The target was probable N-acetyltransferase 14 from Chloroflexota.

Target sequence: MQESRFATGNSQLIIRDFQTDDQSLARELILSGLREHWGDAFAGVFLVALAGERLVGTGALIPERPGVARIARMSVAADMRRHGVGRQILQTLCSRARERGCQKIILETTSTWEGAAAFYRDFGFKVIGAWDGDTHFELQVRCT

Starting minibinder sequence: NPPGEIVIVEPTPTIEGNEVTVTIVSGDATLIVRQDIDNPEEEPEVEYSGPKELTPEREELAIELFFAFLYFMLYGEGFDDFMEKLIEFLKN

Computed backbone of the complex, before any changes:
């Protein structure tokens, strides 16, 4: 899973030093980090898909620029493919993009992952190019 | 196990003024946890509406979940810890 959207300049050191059993210091550092990083850290949407008690998928929507958001962190459990989990996640992310006034959603996936590319095309994404081993997609969404 | 109903859970952080709020909706349950960013020594306020009782143990778990989620969103680490707490809160 790619983590670049949620990491900031000094975050590498903080990430390596946090432990949950050190609660008072951890809470102070978390709240302090919110003051410094709010606009970057919390502009997006994160979704979790559960089947009972089991994690079966994820997806994120991250602002890229005005009117444009990026889908990231898409995953679906291998044995849950063909059960519509990925489609439900994408439908929800698209709904959130519309609510936030986004007009376009972008993403990229590794070009050799033909199943992922087919999935996005079937959903309605269009290929806009390929470079550096990735295929790049976009989807127009309408705001209401 | 056979596939059951798929539930989409969307932990949602917001800040208004100096108060951070995390809202988690799962089916008919809603968890809301709030804290003043400038008063880290105050306990977060927990609100819950759902089919299961908010026991003192579940309230403590909700607070732990609140911080685990914020840590994950800020720094991109601790996903497993966040998910463990989320699943534990939802099943109890």
């Amino acid at each position: 899973m790619q983590e670049s959207r949620f990491a900031t300049g000094n975050s590498q050191l903080i990430i390596r030093d946090f432990q949950t059993d050190d609660q008072s210091l951890a809470r102070e550092l978390i709240l302090s980090g919110l003051r410094e990083h709010w606009g970057d850290a919390f502009a997006g949407v994160f979704l979790v898909a559960l089947a009972g008690e089991r994690l079966v998928g994820t997806g994120a929507l991250i602002p890229e620029r005005p009117g444009v958001a990026r889908i990231a962190r898409m995953s679906v459990a291998a044995d849950m493919r063909r059960h519509g989990v990925g489609r439900q996640i994408l439908q929800t992310l698209c709904s959130r993009a519309r609510e936030r006034g986004c007009q376009k959603i972008i993403l990229e996936t590794t070009s050799t992952w033909e199943g992922a590319a087919a999935f996005y095309r079937d959903f309605g994404f269009k290929v806009i190019g390929a470079w550096d081993g990735d295929t790049h997609f976009e989807l127009q969404v309408r705001c209401t | 196990n056979p596939p059951g109903e798929i539930v989409i859970v969307e932990p949602t952080p917001t800040i208004e003024g100096n108060e951070v709020t995390v809202t988690i909706v799962s089916g008919d349950a809603t968890l809301i946890v709030r804290q003043d960013i400038d008063n880290p020594e105050e306990e977060p306020e927990v609100e819950y509406s759902g089919p299961k009782e908010l026991t003192p143990e579940r309230e403590e778990l909700a607070i732990e979940l609140f911080f685990a989620f914020l840590y994950f969103m800020l720094y991109g680490e601790g996903f497993d810890d966040f998910m463990e707490k989320l699943i534990e809160f939802l099943k109890n």

All structures and binding effects described here were computational predictions, and none was measured experimentally.

In the first round, the I37V variant's predicted affinity for the target was maintained. Ile37, in a binder loop, had rested against Leu31, Leu34 and Arg35 of a target helix. The shorter valine kept Leu31 and Arg35 and exchanged Leu34 for the target's Trp38. Both side chains are branched and nonpolar, which probably let them cover this surface about equally well. The starting design remained the baseline.

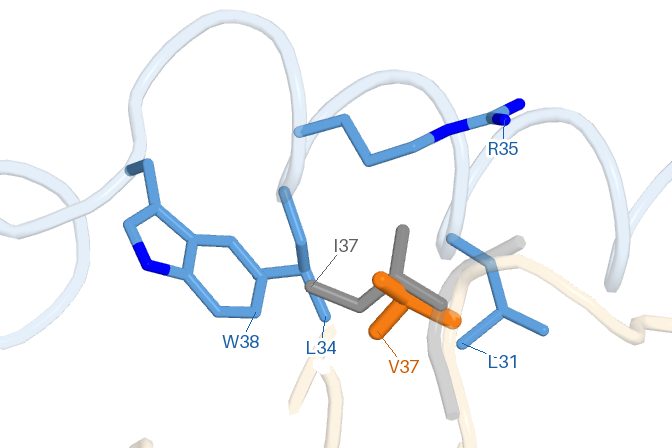
I37V beside target Leu31, Leu34, Arg35 and Trp38, with the old side chain in gray, the new one in orange and target residues in blue. Throughout, dashed lines are the polar contacts of just the one model drawn; the text counts only contacts that most of the models share.

The next substitution, I15F, kept predicted affinity at the baseline level. Ile15, on the binder's first strand, had contacted the target's Trp38, and phenylalanine reached the target's Phe42 as well. An aromatic ring was chemically compatible with these aromatic neighbors, but the added contact brought no evident advantage, and isoleucine was retained.

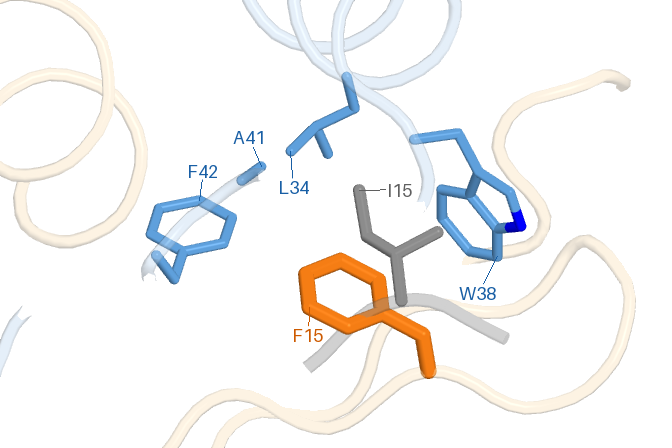
I15F with target Leu34, Trp38, Ala41 and Phe42.

For L74A, the predicted binding outlook was neutral. Leu74, in the binder's first helix, had covered target residues Ile30, Gly33, Leu34 and Phe42. Alanine gave these up, instead touching the target's His37 and forming a backbone hydrogen bond to it. The binder's Tyr75 also met His37. These new interactions may have offset the lost hydrophobic packing, and the baseline was unchanged.

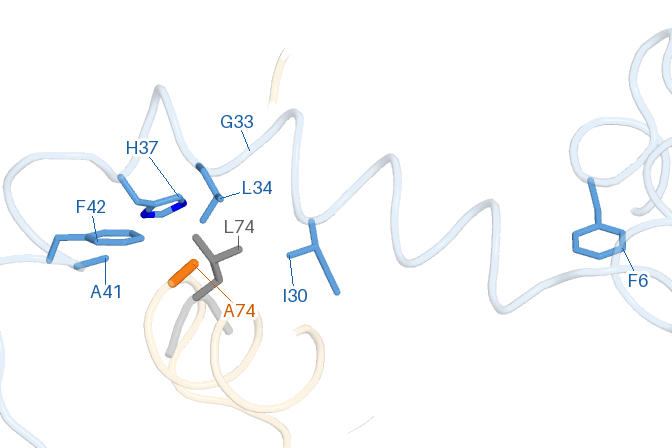
L74A with nearby target residues, including Ile30, Gly33, Leu34, His37 and Phe42.

The E10W substitution seemed to hurt predicted binding severely. Glu10, on the binder's first strand, had lain against the target's Val45, Leu47 and Arg96 and formed a salt bridge with the arginine. Tryptophan retained only Leu47. The bulky, uncharged ring could not replace the ion pair and apparently fitted the site less well, which probably accounted for the decline. The substitution was discarded.

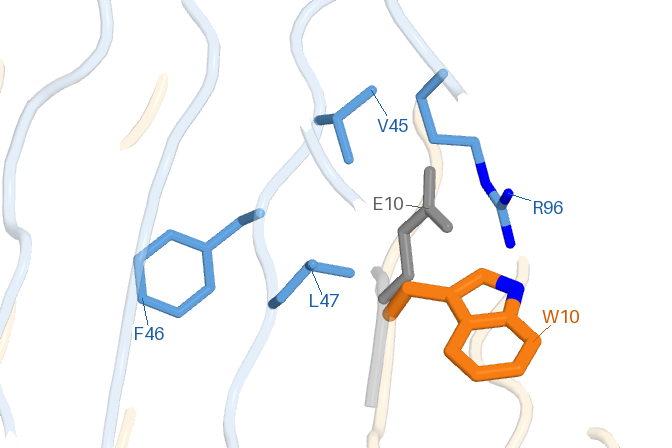
E10W with target Val45, Phe46, Leu47 and Arg96.

With Y71D, the modelled association of the binder with the target seemed to hold. Tyr71, in the binder's first helix, had touched the target's Ile30, and aspartate did so too. A small, charged side chain is ordinarily a poor partner for isoleucine, so the tolerance suggested that the tyrosine ring contributed little to the interface. The variant was not carried forward.

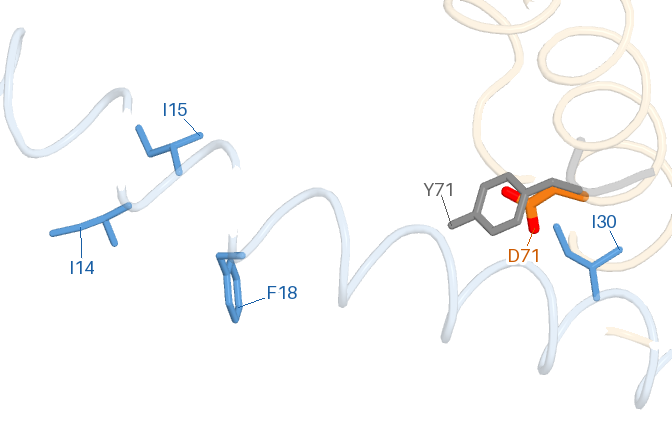
Y71D with target Ile14, Ile15, Phe18 and Ile30.

The E64Q variant's computed affinity was likewise maintained. Glu64, in the binder's first helix, had only grazed the target's Gln23, and glutamine was equally peripheral. The substitution removed a negative charge while preserving size, and that charge appeared to matter little at the rim of the interface. The baseline kept its glutamate.

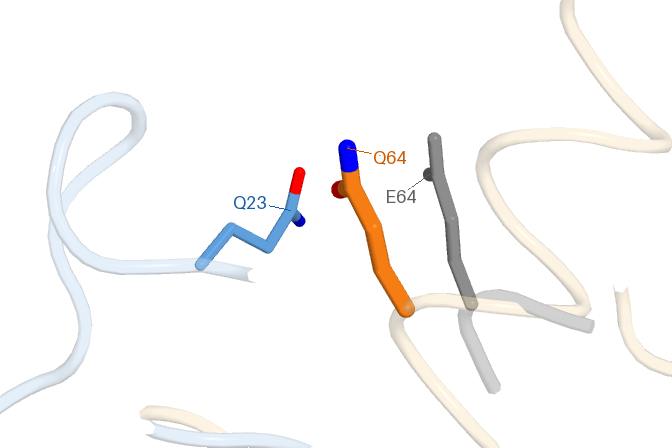
E64Q with target Gln23.

Relative to the baseline, I37K left predicted affinity about the same. Lysine in this binder loop lost the contacts that isoleucine had made with the target's Leu31 and Leu34, but stayed against the target's Arg35 and formed a backbone hydrogen bond to it. Together with the valine result, this suggested that the loop position did not depend on a particular hydrophobic side chain. Ile37 stayed in the binder.

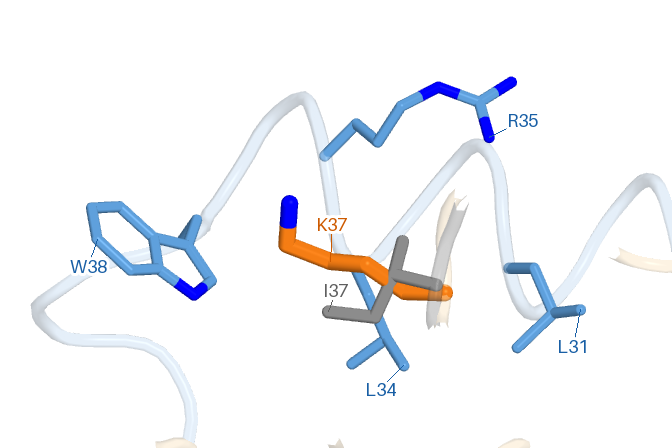
I37K with target Leu31, Leu34, Arg35 and Trp38.

The computed binding outlook for L74Y was neutral. Like the leucine it replaced in the binder's first helix, tyrosine contacted the target's Leu34 and Phe42, but it traded the target's Ile30 and Gly33 for His37 and Ala41. Alanine, leucine and tyrosine had now performed similarly, so this surface appeared to accommodate very different side-chain sizes without rewarding any of them. The starting design was still the baseline.

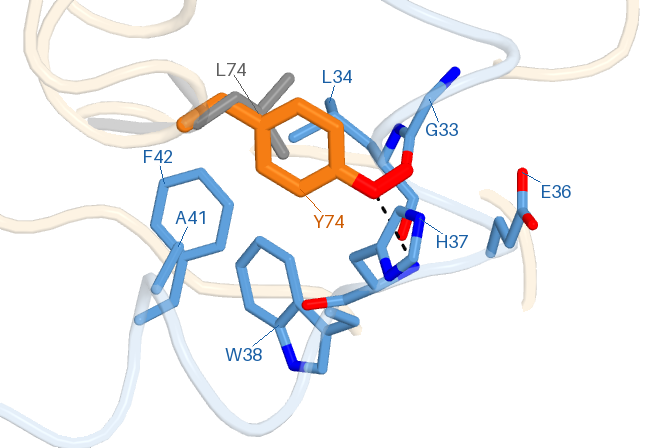
L74Y with nearby target residues, including Gly33, Leu34, His37, Ala41 and Phe42.

The E10K substitution appeared to weaken predicted binding sharply. Lysine preserved the packing of the binder's Glu10 against target Val45, Leu47 and Arg96, but replaced the salt bridge with a positive charge close to the arginine. Several contacts from the binder's helices also disappeared, although the same ones had been lost with Y71D at no evident cost. Tryptophan and lysine had both removed the ion pair and both fared far worse, pointing to the negative charge as the important feature. Glu10 was kept.

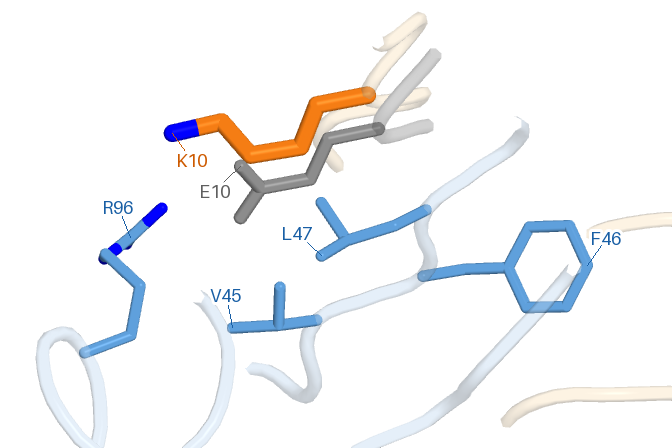
E10K with target Val45, Phe46, Leu47 and Arg96.

With M83I, the predicted association with the target improved. Met83, in the binder's second helix, had sat against Val48 and Leu55 on the target's strands, and isoleucine had the same partners. The contacts therefore did not explain the gain. One possibility was that a compact, branched side chain fitted this nonpolar patch more snugly, and lost less freedom on binding, than flexible methionine. The M83I variant became the baseline.

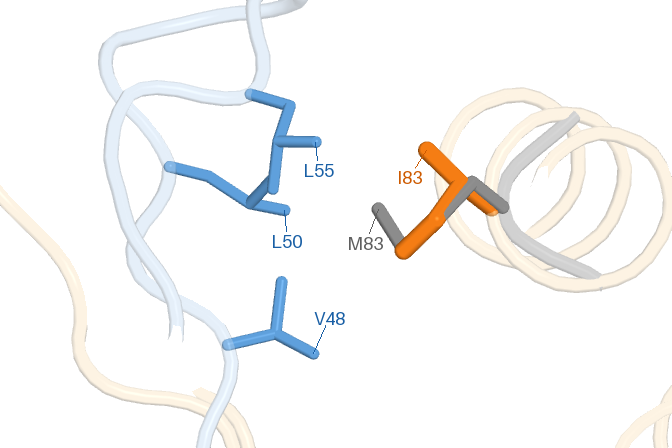
M83I with target Val48, Leu50 and Leu55.

On this background, the F67W variant's predicted affinity was maintained. Tryptophan, in the binder's first helix, lay against the same target residues as phenylalanine had: Arg27, Ile30 and Leu31. Nearby, the binder's Ile37 gained contact with the target's Trp38, while the salt bridge between binder Asp38 and target Arg35 was among the interactions lost. The larger ring seemed to rearrange its surroundings without net benefit, and it was not adopted.

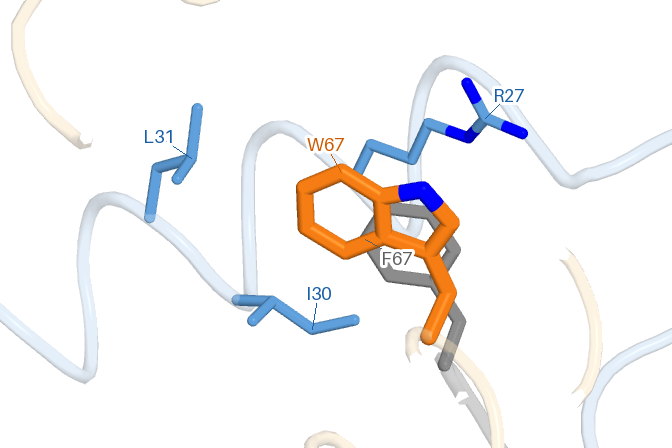
F67W with target Arg27, Ile30 and Leu31.

The E64R substitution held computed affinity at baseline. Where the binder's glutamate had only brushed the target's Gln23, arginine placed a positive charge near the target's Arg27. Unlike the like-charge pairing at binder position 10, this one had no evident cost, perhaps because it displaced no salt bridge and a peripheral side chain could turn toward solvent. Negative, neutral and positive residues had all been tolerated here, and Glu64 remained.

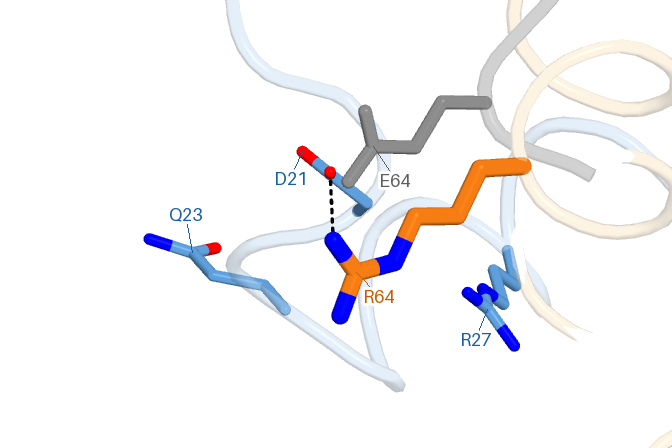
E64R with target Asp21, Gln23 and Arg27.

For I63M, the modelled binding outlook was neutral. Ile63, in the binder's first helix, had made only marginal contact with the target's Arg27, and the longer methionine engaged it no further. Exchanging nonpolar side chains probably had little to offer where so little target surface was within reach. The baseline did not change.

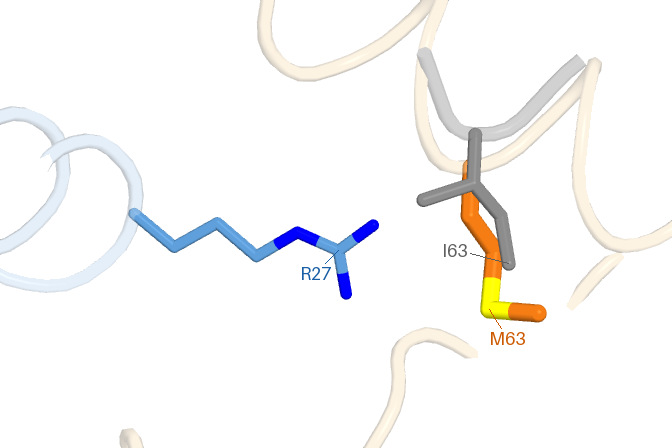
I63M with target Arg27.

The P2G substitution seemed to do nothing to predicted binding. Pro2, in the loop at the binder's N terminus, had skimmed the target's His83, and glycine made no persistent contact with the target. Glycine allows far more backbone freedom than proline, but this end of the chain apparently lay too far outside the interface for that to matter. Proline was retained.

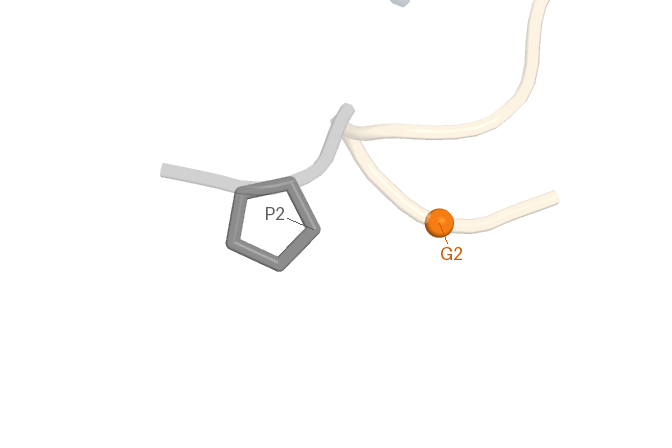
P2G, with the old binder laid onto the new pose and no target residue close enough to be drawn.

With P13L, the computed association of the binder with the target strengthened. Pro13, on the binder's first strand, had contacted the target's Trp38 and Phe42. Leucine kept both and added a backbone hydrogen bond with the target's Gly44. The binder's Pro11 also gained a backbone hydrogen bond with target Phe46, although the binder's first helix lost contact with target Phe42.

Proline has no backbone amide hydrogen and fits poorly into regular strand pairing. Its replacement probably let the binder's strand pair further along the target's strand, while leucine still offered a nonpolar surface to the aromatic residues. P13L joined M83I in the baseline.

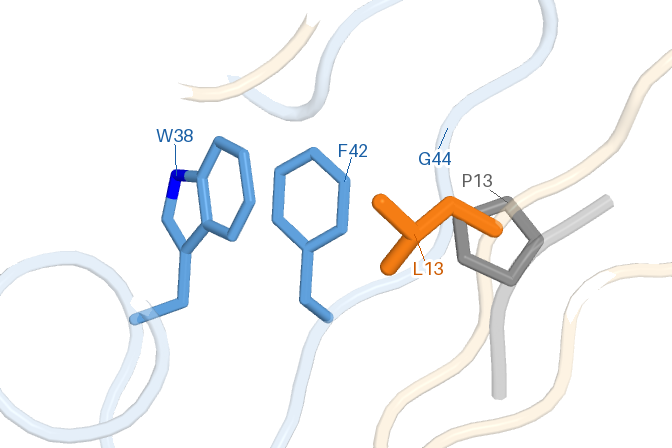
P13L with target Trp38, Phe42 and Gly44.

The F79L variant's predicted affinity was essentially unchanged. Phe79, in the binder's second helix, had spanned the target's Phe46, Leu55 and Thr58, whereas the smaller leucine reached only Phe46. Nonpolar contact with that ring may have been sufficient, with the other partners contributing little. The substitution was not carried forward.

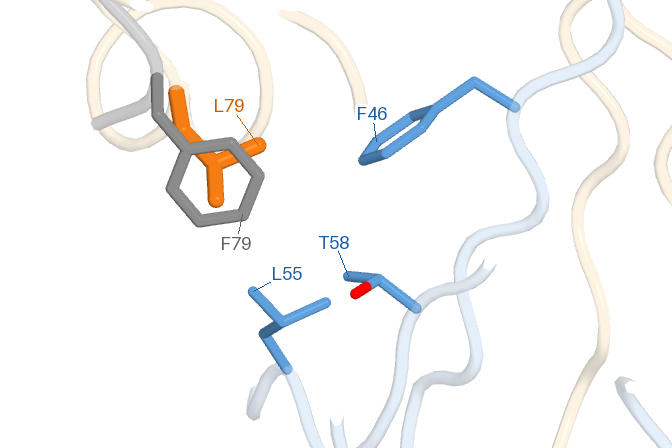
F79L with target Phe46, Leu55 and Thr58.

The best design overall thus carried M83I and P13L. It was predicted to bind far better than the starting design, and its interface was modelled with confidence.

Final minibinder sequence: NPPGEIVIVEPTLTIEGNEVTVTIVSGDATLIVRQDIDNPEEEPEVEYSGPKELTPEREELAIELFFAFLYFMLYGEGFDDFIEKLIEFLKN

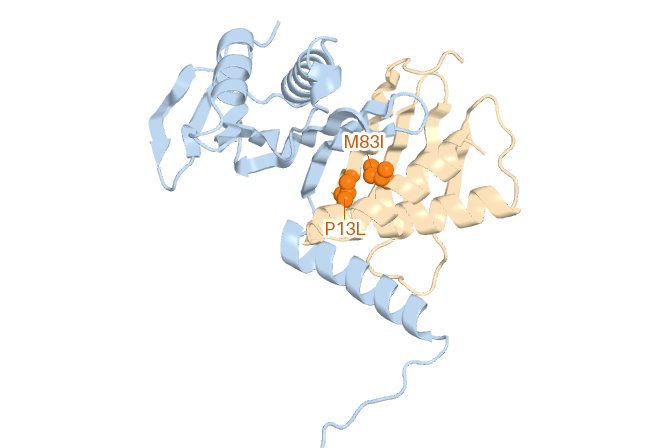
The final complex, with the target in pale blue, the binder in pale orange and the side chains that differ from the start as orange spheres.

Taken together, the predictions favored a binder that paired a long strand with the target's sheet. In the final model, binder residues Val7, Val9, Pro11, Leu13, Ile15 and Gly17 made backbone hydrogen bonds with target residues Leu50, Val48, Phe46, Gly44, Phe42 and Asp40, respectively. Along this strand, the favored residues were glutamate at position 10, opposite the target's Arg96, and leucine at position 13, which could both hydrogen bond through its backbone and pack against the target's Trp38 and Phe42.

Nonpolar side chains on the binder's helices completed the core of the interface. Isoleucine was preferred to methionine at binder position 83, against target Val48 and Leu55. Binder Phe67, Leu70 and Leu74 covered the target helix around Ile30, and binder Phe69, Phe72, Phe79 and Phe82 gathered around target Phe46, although several of these were never varied. Binder positions 2, 15, 37, 63, 64, 67, 71, 74 and 79 tolerated the substitutions tried, and extra bulk there brought no predicted gain. The predictions argued against keeping proline at binder position 13 and, most strongly, against replacing the acidic residue facing the target's Arg96 with a bulky neutral or positively charged one.